# Substitutions in a nanobody against the staphylococcal beta-lactamase repressor

The starting design is a nanobody modelled against a positively charged face of the Staphylococcus beta-lactamase repressor.

Target: MTEKAPDISNAEWEIINVLWTQSPLSANHIIEQVQQSKAWNEKTIRTLITRLYKKGLLSREKQDGVYQYTPTVEEDYMKYEKTKTLVNQLYGGDVKSLVLNFVEQKELNEQDLQELHDLLEDLDK

Starting nanobody: QVKLEESGGGLVQAGGSLRLSCAASGSTSRIDDIGWFRQAPGKEREFVADILLSDGSTYYADSVKGRFTIYRDNYKNTVYLQMNSLKPEDTAVYYCNADDVSYDEEYWGQGTQVTVSS

A model of the two together, with the target as the first chain:
């Protein structure tokens, strides 16, 4: 529907990632999942759930007196939009510069570089 | 139970300002946040702004960033929405909202009409 996704914080990403993996979930189940990897208290997690809901990134439905939460947006779409925003902010919209930065920082090994080379040759044909 | 009472709505010319108030009463110690939604005729209710009661953090819809400010009174259970540079597109009924996530409860006010004439 909308062409631009709302901005979300790194902490909010942790919450919605749980729901992209498994949904619907109640707030208590989300808290349990997040607390397996984060030392966050329940109040912090409840606040993040509420913010995602009010941003429209989660929907909820009450089942047996308990709200069940579901993402309203696709994971791939959100990852693309967040990456595009980062490229615009840090690299002036130049995706090549992002890639070159990872190459300069030695984040791409020889296999990664070969796979990229092969991909670019296929596109050039 | 929590009761939310809005005030401050009215008619204003484009470019003008209004301040909405939301007074919360009752069992307010468990409320996680207080915020605002709005609903224009023929549209779904949409998020406007929110403030976290634990630390005062705020969030805004993109459409109101830079024009609206949400804040709270430190000694009262009252949250304000300062609306500046109002546009006809801001015309809506504005609702105060509060969540108690631990008990899966949400509370809404009755709404206050904001009308922005061109």
């Amino acid at each position: 529907m909308t062409e631009k996704a709302p901005d979300i914080s790194n902490a909010e990403w942790e919450i919605i990632n749980v729901l992209w993996t498994q949904s619907p979930l109640s707030a208590n189940h989300i808290i349990e999942q997040v607390q397996q990897s984060k030392a966050w208290n329940e109040k912090t997690i409840r606040t993040l759930i509420t913010r995602l809901y009010k941003k429209g990134l989660l929907s909820r439905e009450k089942q047996d007196g308990v709200y069940q939460y579901t993402p309203t947006v696709e994971e791939d779409y959100m990852k693309y939009e967040k990456t595009k925003t980062l490229v615009n902010q840090l690299y002036g919209g130049d995706v090549k510069s992002l890639v070159l930065n990872f190459v300069e920082q030695k984040e791409l090994n020889e296999q990664d570089l070969q796979e990229l080379h092969d991909l670019l040759e296929d596109l050039d044909k | 139970q929590v009761k939310l009472e809005e005030s401050g709505g009215g008619l204003v010319q484009a470019g003008g300002s209004l301040r909405l108030s939301c007074a919360a009463s009752g069992s307010t110690s468990r409320i996680d946040d207080i915020g605002w939604f709005r609903q224009a005729p023929g549209k779904e209710r949409e998020f406007v702004a929110d403030i976290l009661l634990s630390d005062g953090s705020t969030y805004y819809a993109d459409s109101v960033k830079g024009r609206f400010t949400i804040y709270r009174d430190n000694y009262k259970n009252t949250v304000y929405l300062q609306m500046n540079s109002l546009k006809p597109e801001d015309t809506a009924v504005y609702y105060c909202n509060a969540d108690d996530v631990s008990y899966d409860e949400e509370y809404w006010g009755q709404g206050t009409q904001v009308t922005v004439s061109s």

Numbering runs sequentially along each chain, without an antibody scheme. The nanobody's Asp33, Phe37, Phe47, Asp50 and Asn97 surround target Lys54. CDR2 lies along the same helix, while CDR3 reaches target Arg46, Arg60 and Lys62.

All structures and outcomes here are computed, and none has been confirmed by experiment. Each mutant is built on the reference, the best design so far.

## S102N

Ser102 in CDR3 hydrogen-bonds to target Arg46 and rests against it. How is the S102N mutant predicted to bind?

Result: More weakly than the reference. No reliable pose emerges, but the larger asparagine may crowd the arginine.

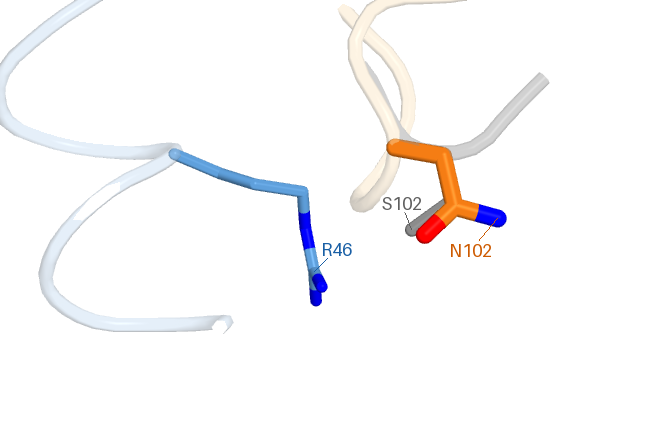
S102N beside target Arg46, overlaid on the reference pose, with the old side chain gray, the new orange and the target blue. Each close-up shows one of several predicted models, with close polar atoms joined by dashes; only those that persist from model to model count as bonds in the text.

## N97K and S102R

In CDR3, Asn97 hydrogen-bonds to target Lys54, and Ser102 to Arg46. Would these substitutions make the modelled complex more or less stable?

Result: Less stable, with an uncertain pose. Both put positive charge near positive charge, so either could be responsible.

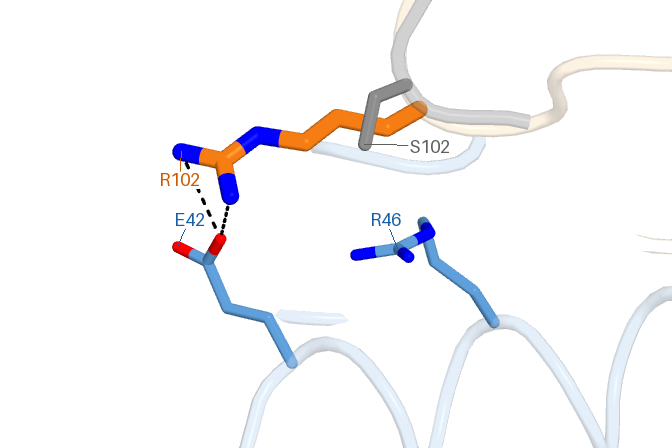
S102R with target Glu42 and Arg46.

## D99I

Asp99 in CDR3 touches target Thr50 and forms a salt bridge with Arg60. Would the D99I mutant be expected to lose grip?

Result: Yes, its predicted grip loosens, and its placement is unclear. Isoleucine cannot pair with arginine, which suggests the charge matters.

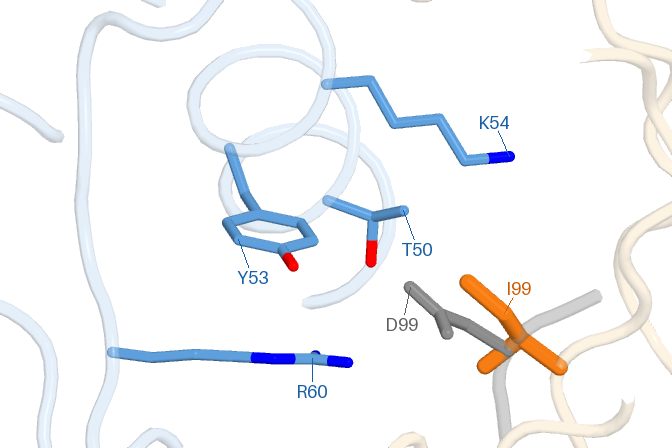
D99I with target Thr50, Tyr53, Lys54 and Arg60.

## V101L and D104Y

In CDR3, Val101 leans on target Arg46, while Asp104 lies against Val66 and Tyr67 and makes a backbone hydrogen bond with Lys62. Does enlarging both sacrifice predicted strength?

Result: Yes, it does. Without a dependable pose, neither added bulk nor lost charge can be singled out.

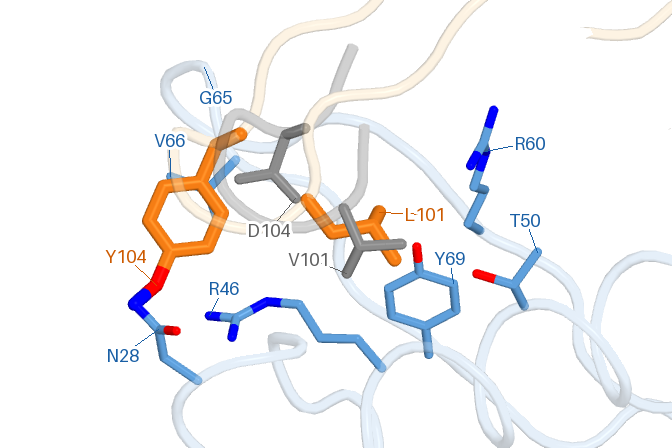
V101L and D104Y near target Arg46, Arg60, Val66 and Tyr69.

## G35Q and L52I

Gly35 in CDR1 grazes target Lys54, and Leu52 in CDR2 sits on Thr47. Is this mutant predicted to enhance affinity, reduce it or leave it unchanged?

Result: To reduce it, with no settled pose. Glutamine might crowd Lys54, or isoleucine's earlier branch might fit the helix poorly.

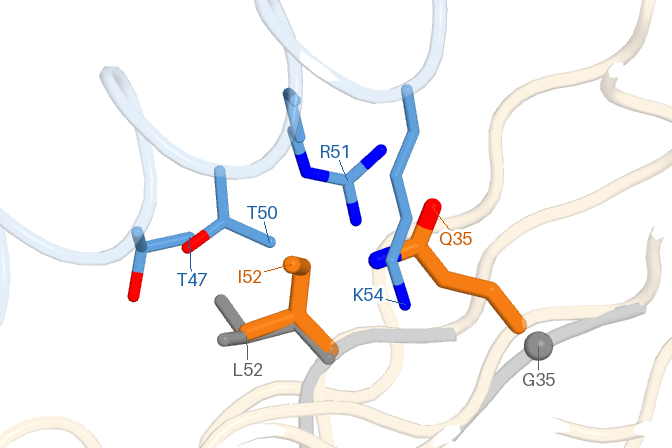
G35Q and L52I overlaid on the reference pose, with target Thr47, Thr50, Arg51 and Lys54.

## Y59L

Tyr59 in CDR2 rests on target Lys55. Is Y59L bad news for predicted binding?

Result: No, predicted binding rises, and this mutant becomes the reference. Leucine touches both Arg51 and Lys55, probably suiting their hydrocarbon stems.

Elsewhere, Ser57 gains a hydrogen bond to target Arg51, and Asp99 trades its Thr50 contact for a salt bridge with Lys54. Asp32 and Ser102 lose their bonds to target Arg46.

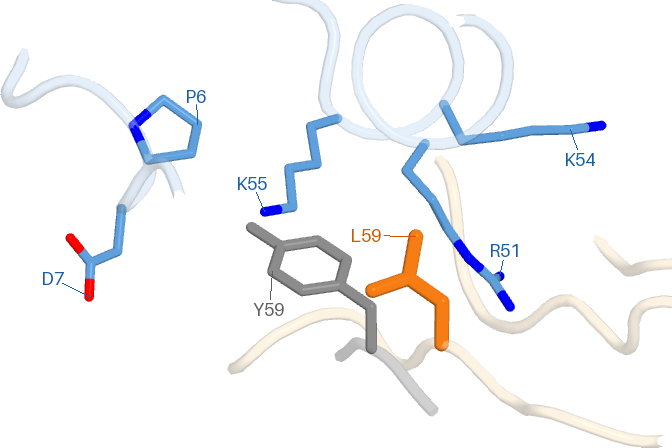
Y59L near target Arg51, Lys54 and Lys55.

## I31L

Ile31 in CDR1 has no consistent contact with the target. How does I31L compare in predicted binding?

Result: About the same, so the reference stays. Leucine also makes no lasting contact. Binder residues 52 and 59 gain packing while Asp50 and Asp99 lose salt bridges to target Lys54, changes that may offset each other.

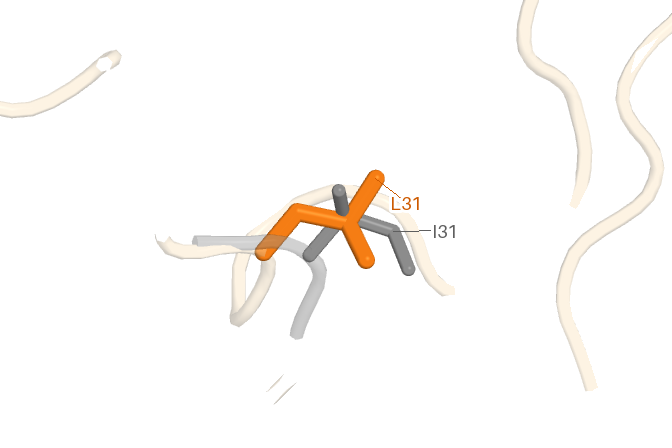
I31L, with no target residue close enough to draw.

## D104E and E106L

Asp104 holds target Lys62, Val66 and Tyr67, including a hydrogen bond to the Tyr67 backbone. Glu106, also in CDR3, pairs with Arg60. Would this mutant's modelled complex be more or less stable?

Result: Much less stable, with no trustworthy pose. Lengthening one acid or removing the other could each unseat CDR3.

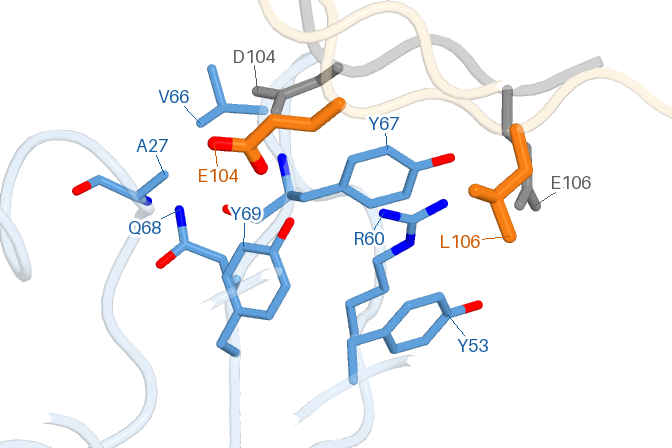
D104E and E106L overlaid on the reference pose, near target Arg60, Val66, Tyr67 and Tyr69.

## S54Y and S102G

Ser54 in CDR2 only brushes target Lys43, and Ser102 now has little contact with Arg46. Would this mutant be expected to lose grip?

Result: No, its predicted grip tightens greatly, and both substitutions carry forward. Tyr54 hydrogen-bonds to target Asn41 and lies against Lys43 and Thr44, while Gly102 still just skims Arg46.

Asp32 regains its salt bridge to target Arg46, Asp33 and Leu52 gain contact with Thr50, and Ser57 loses its backbone bond to Arg51. The tyrosine is a plausible contributor, though this pair cannot divide the credit.

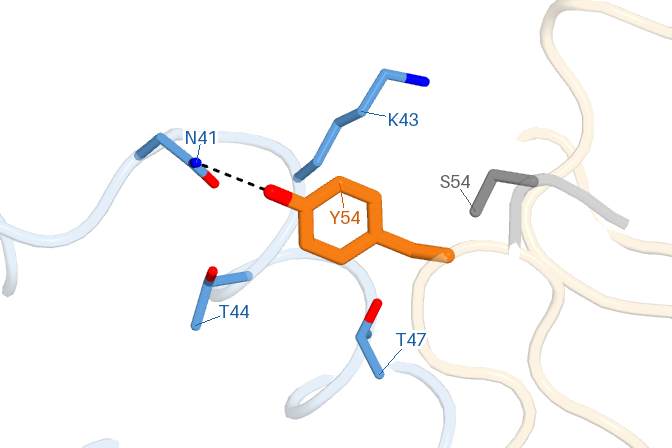
S54Y with target Asn41, Lys43, Thr44 and Thr47.

## Y54G

Tyr54 now spans target Asn41, Lys43 and Thr44. Does Y54G sacrifice predicted strength?

Result: Yes, predicted strength falls. Glycine hardly reaches Lys43, and a new salt bridge from binder Asp55 to target Arg51 does not make up the difference. This supports a role for the tyrosine but leaves Gly102's share unknown.

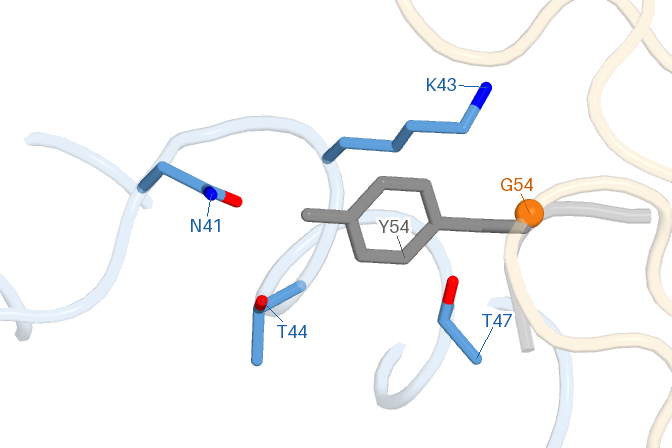
Y54G with target Asn41, Lys43, Thr44 and Thr47.

## D50E

Asp50 in CDR2 forms a salt bridge with target Lys54. Does D50E enhance, reduce or preserve predicted affinity?

Result: It reduces it sharply, leaving the pose unresolved. The charge is unchanged, so the extra methylene probably fits badly in the cluster around the lysine.

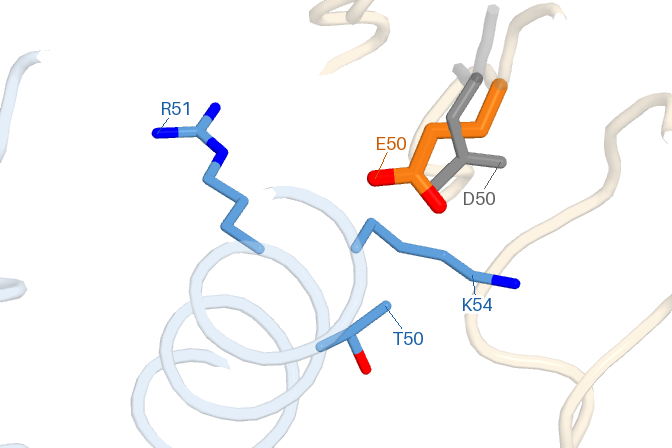
D50E with target Thr50, Arg51 and Lys54.

## D50R and D99N

Asp50 pairs with target Lys54, and Asp99 with Arg60. Are these substitutions bad news for predicted binding?

Result: Yes, it suffers badly, and no convincing pose forms. Arginine is long and should repel Lys54, while asparagine lacks the charge to pair with Arg60. Their shares cannot be separated.

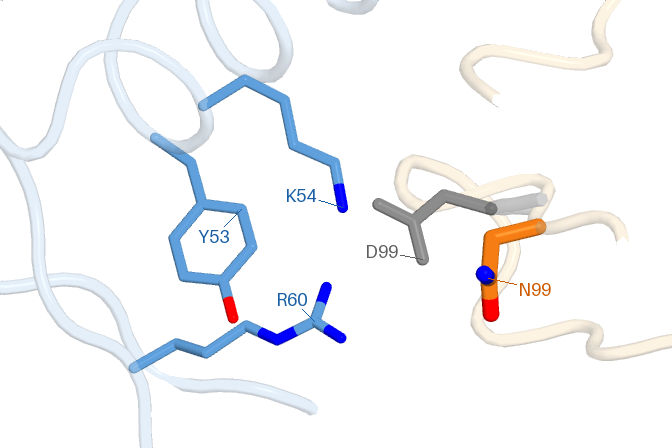
D99N with target Tyr53, Lys54 and Arg60.

## L52N

Leu52 now covers target Thr47, Thr50 and Arg51. How is the L52N mutant predicted to bind?

Result: More weakly than the reference. Asparagine hydrogen-bonds to Thr47 but leaves Thr50 and Arg51, and binder Asp33 and Asn97 lose their bonds to Lys54. Broad nonpolar contact seems worth more here than the new hydrogen bond.

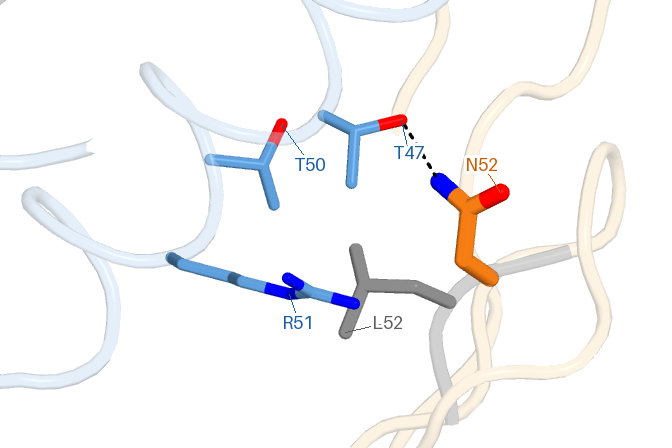
L52N with target Thr47, Thr50 and Arg51.

## L59Q

Leu59 lies against target Arg51 and Lys55. Would L59Q make the modelled complex more or less stable?

Result: Less stable. Glutamine keeps Arg51 but loses Lys55. Since leucine also outdoes tyrosine, this spot appears to prefer a compact, nonpolar side chain.

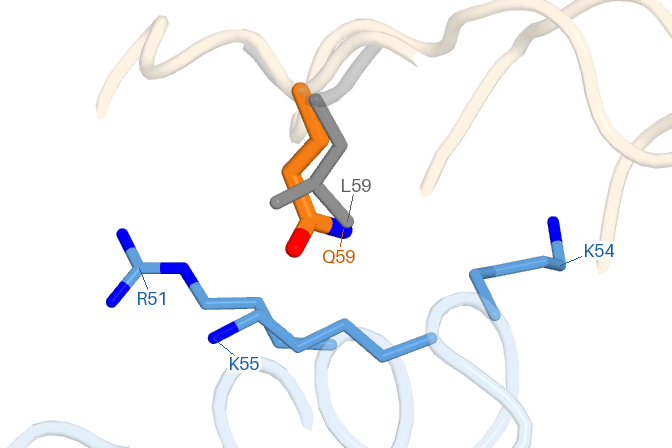
L59Q with target Arg51, Lys54 and Lys55.

## D50Y and E105W

Asp50 pairs with target Lys54, and Glu105 in CDR3 with Lys62. Would this mutant be expected to lose grip?

Result: Yes, its predicted grip loosens greatly, and its position is uncertain. Both substitutions replace an acid with a bulky ring. Every tested replacement of Asp50 is larger, so crowding is plausible, but the effect of E105W alone is unknown.

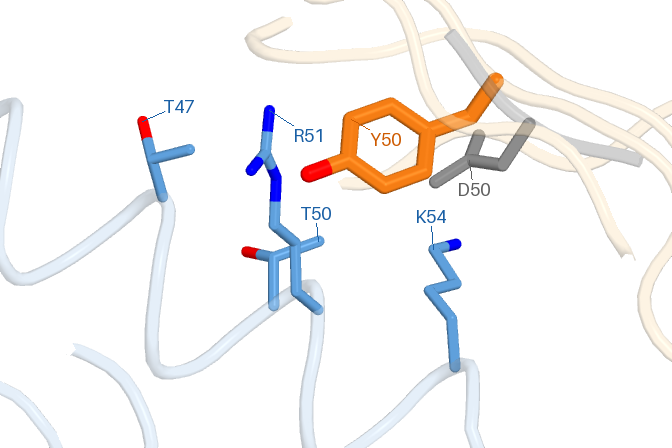
D50Y with target Thr47, Thr50, Arg51 and Lys54.

## D104E

Asp104 contacts target Lys62 and Val66 and hydrogen-bonds to the Tyr67 backbone. Does D104E on its own sacrifice predicted strength?

Result: Yes, a great deal. Glutamate keeps the Lys62 bond and the packing but loses the bond to Tyr67, probably because it is too long. Binder Glu105 also loses its salt bridge to Lys62, and Tyr54 its contact with Thr44. D104E could therefore explain the earlier paired loss, leaving E106L unjudged.

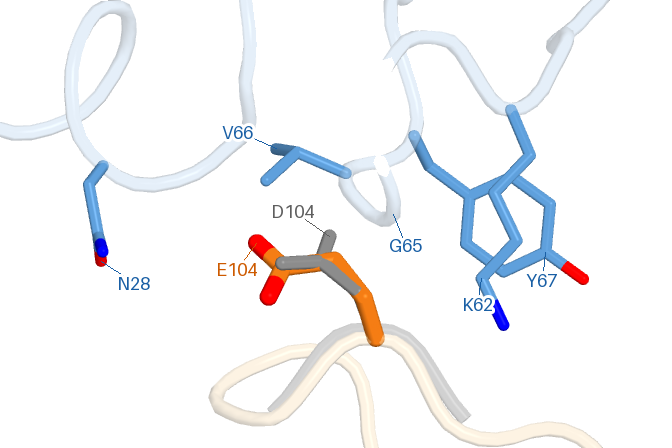
D104E near target Lys62, Val66 and Tyr67.

## The overall design

The best design carries S54Y, Y59L and S102G. It is predicted to bind far better than the start, with moderate confidence in the modelled interface.

Final nanobody: QVKLEESGGGLVQAGGSLRLSCAASGSTSRIDDIGWFRQAPGKEREFVADILLYDGSTLYADSVKGRFTIYRDNYKNTVYLQMNSLKPEDTAVYYCNADDVGYDEEYWGQGTQVTVSS

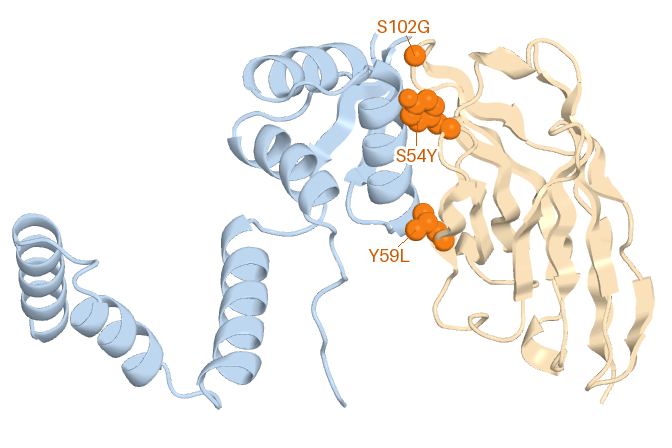
The final complex, with the target pale blue, the nanobody pale orange and the changed side chains as orange spheres.

## What this target wants

The predictions favor acids facing the target's basic residues: Asp33 and Asp50 at Lys54, Asp32 at Arg46, Asp99 and Glu106 at Arg60, and Glu105 at Lys62. Of these, only Asp50 and Asp99 are tested individually. Length matters too, with aspartate preferred to glutamate at binder positions 50 and 104.

Along the target helix, they favor leucines at binder positions 52 and 59, and a tyrosine at 54 reaching Asn41, Lys43 and Thr44. Binder position 102 seems best kept small.

They argue against polar replacements for those leucines, removing the charge at 99, and adding bulk or positive charge around target Lys54 and Arg46.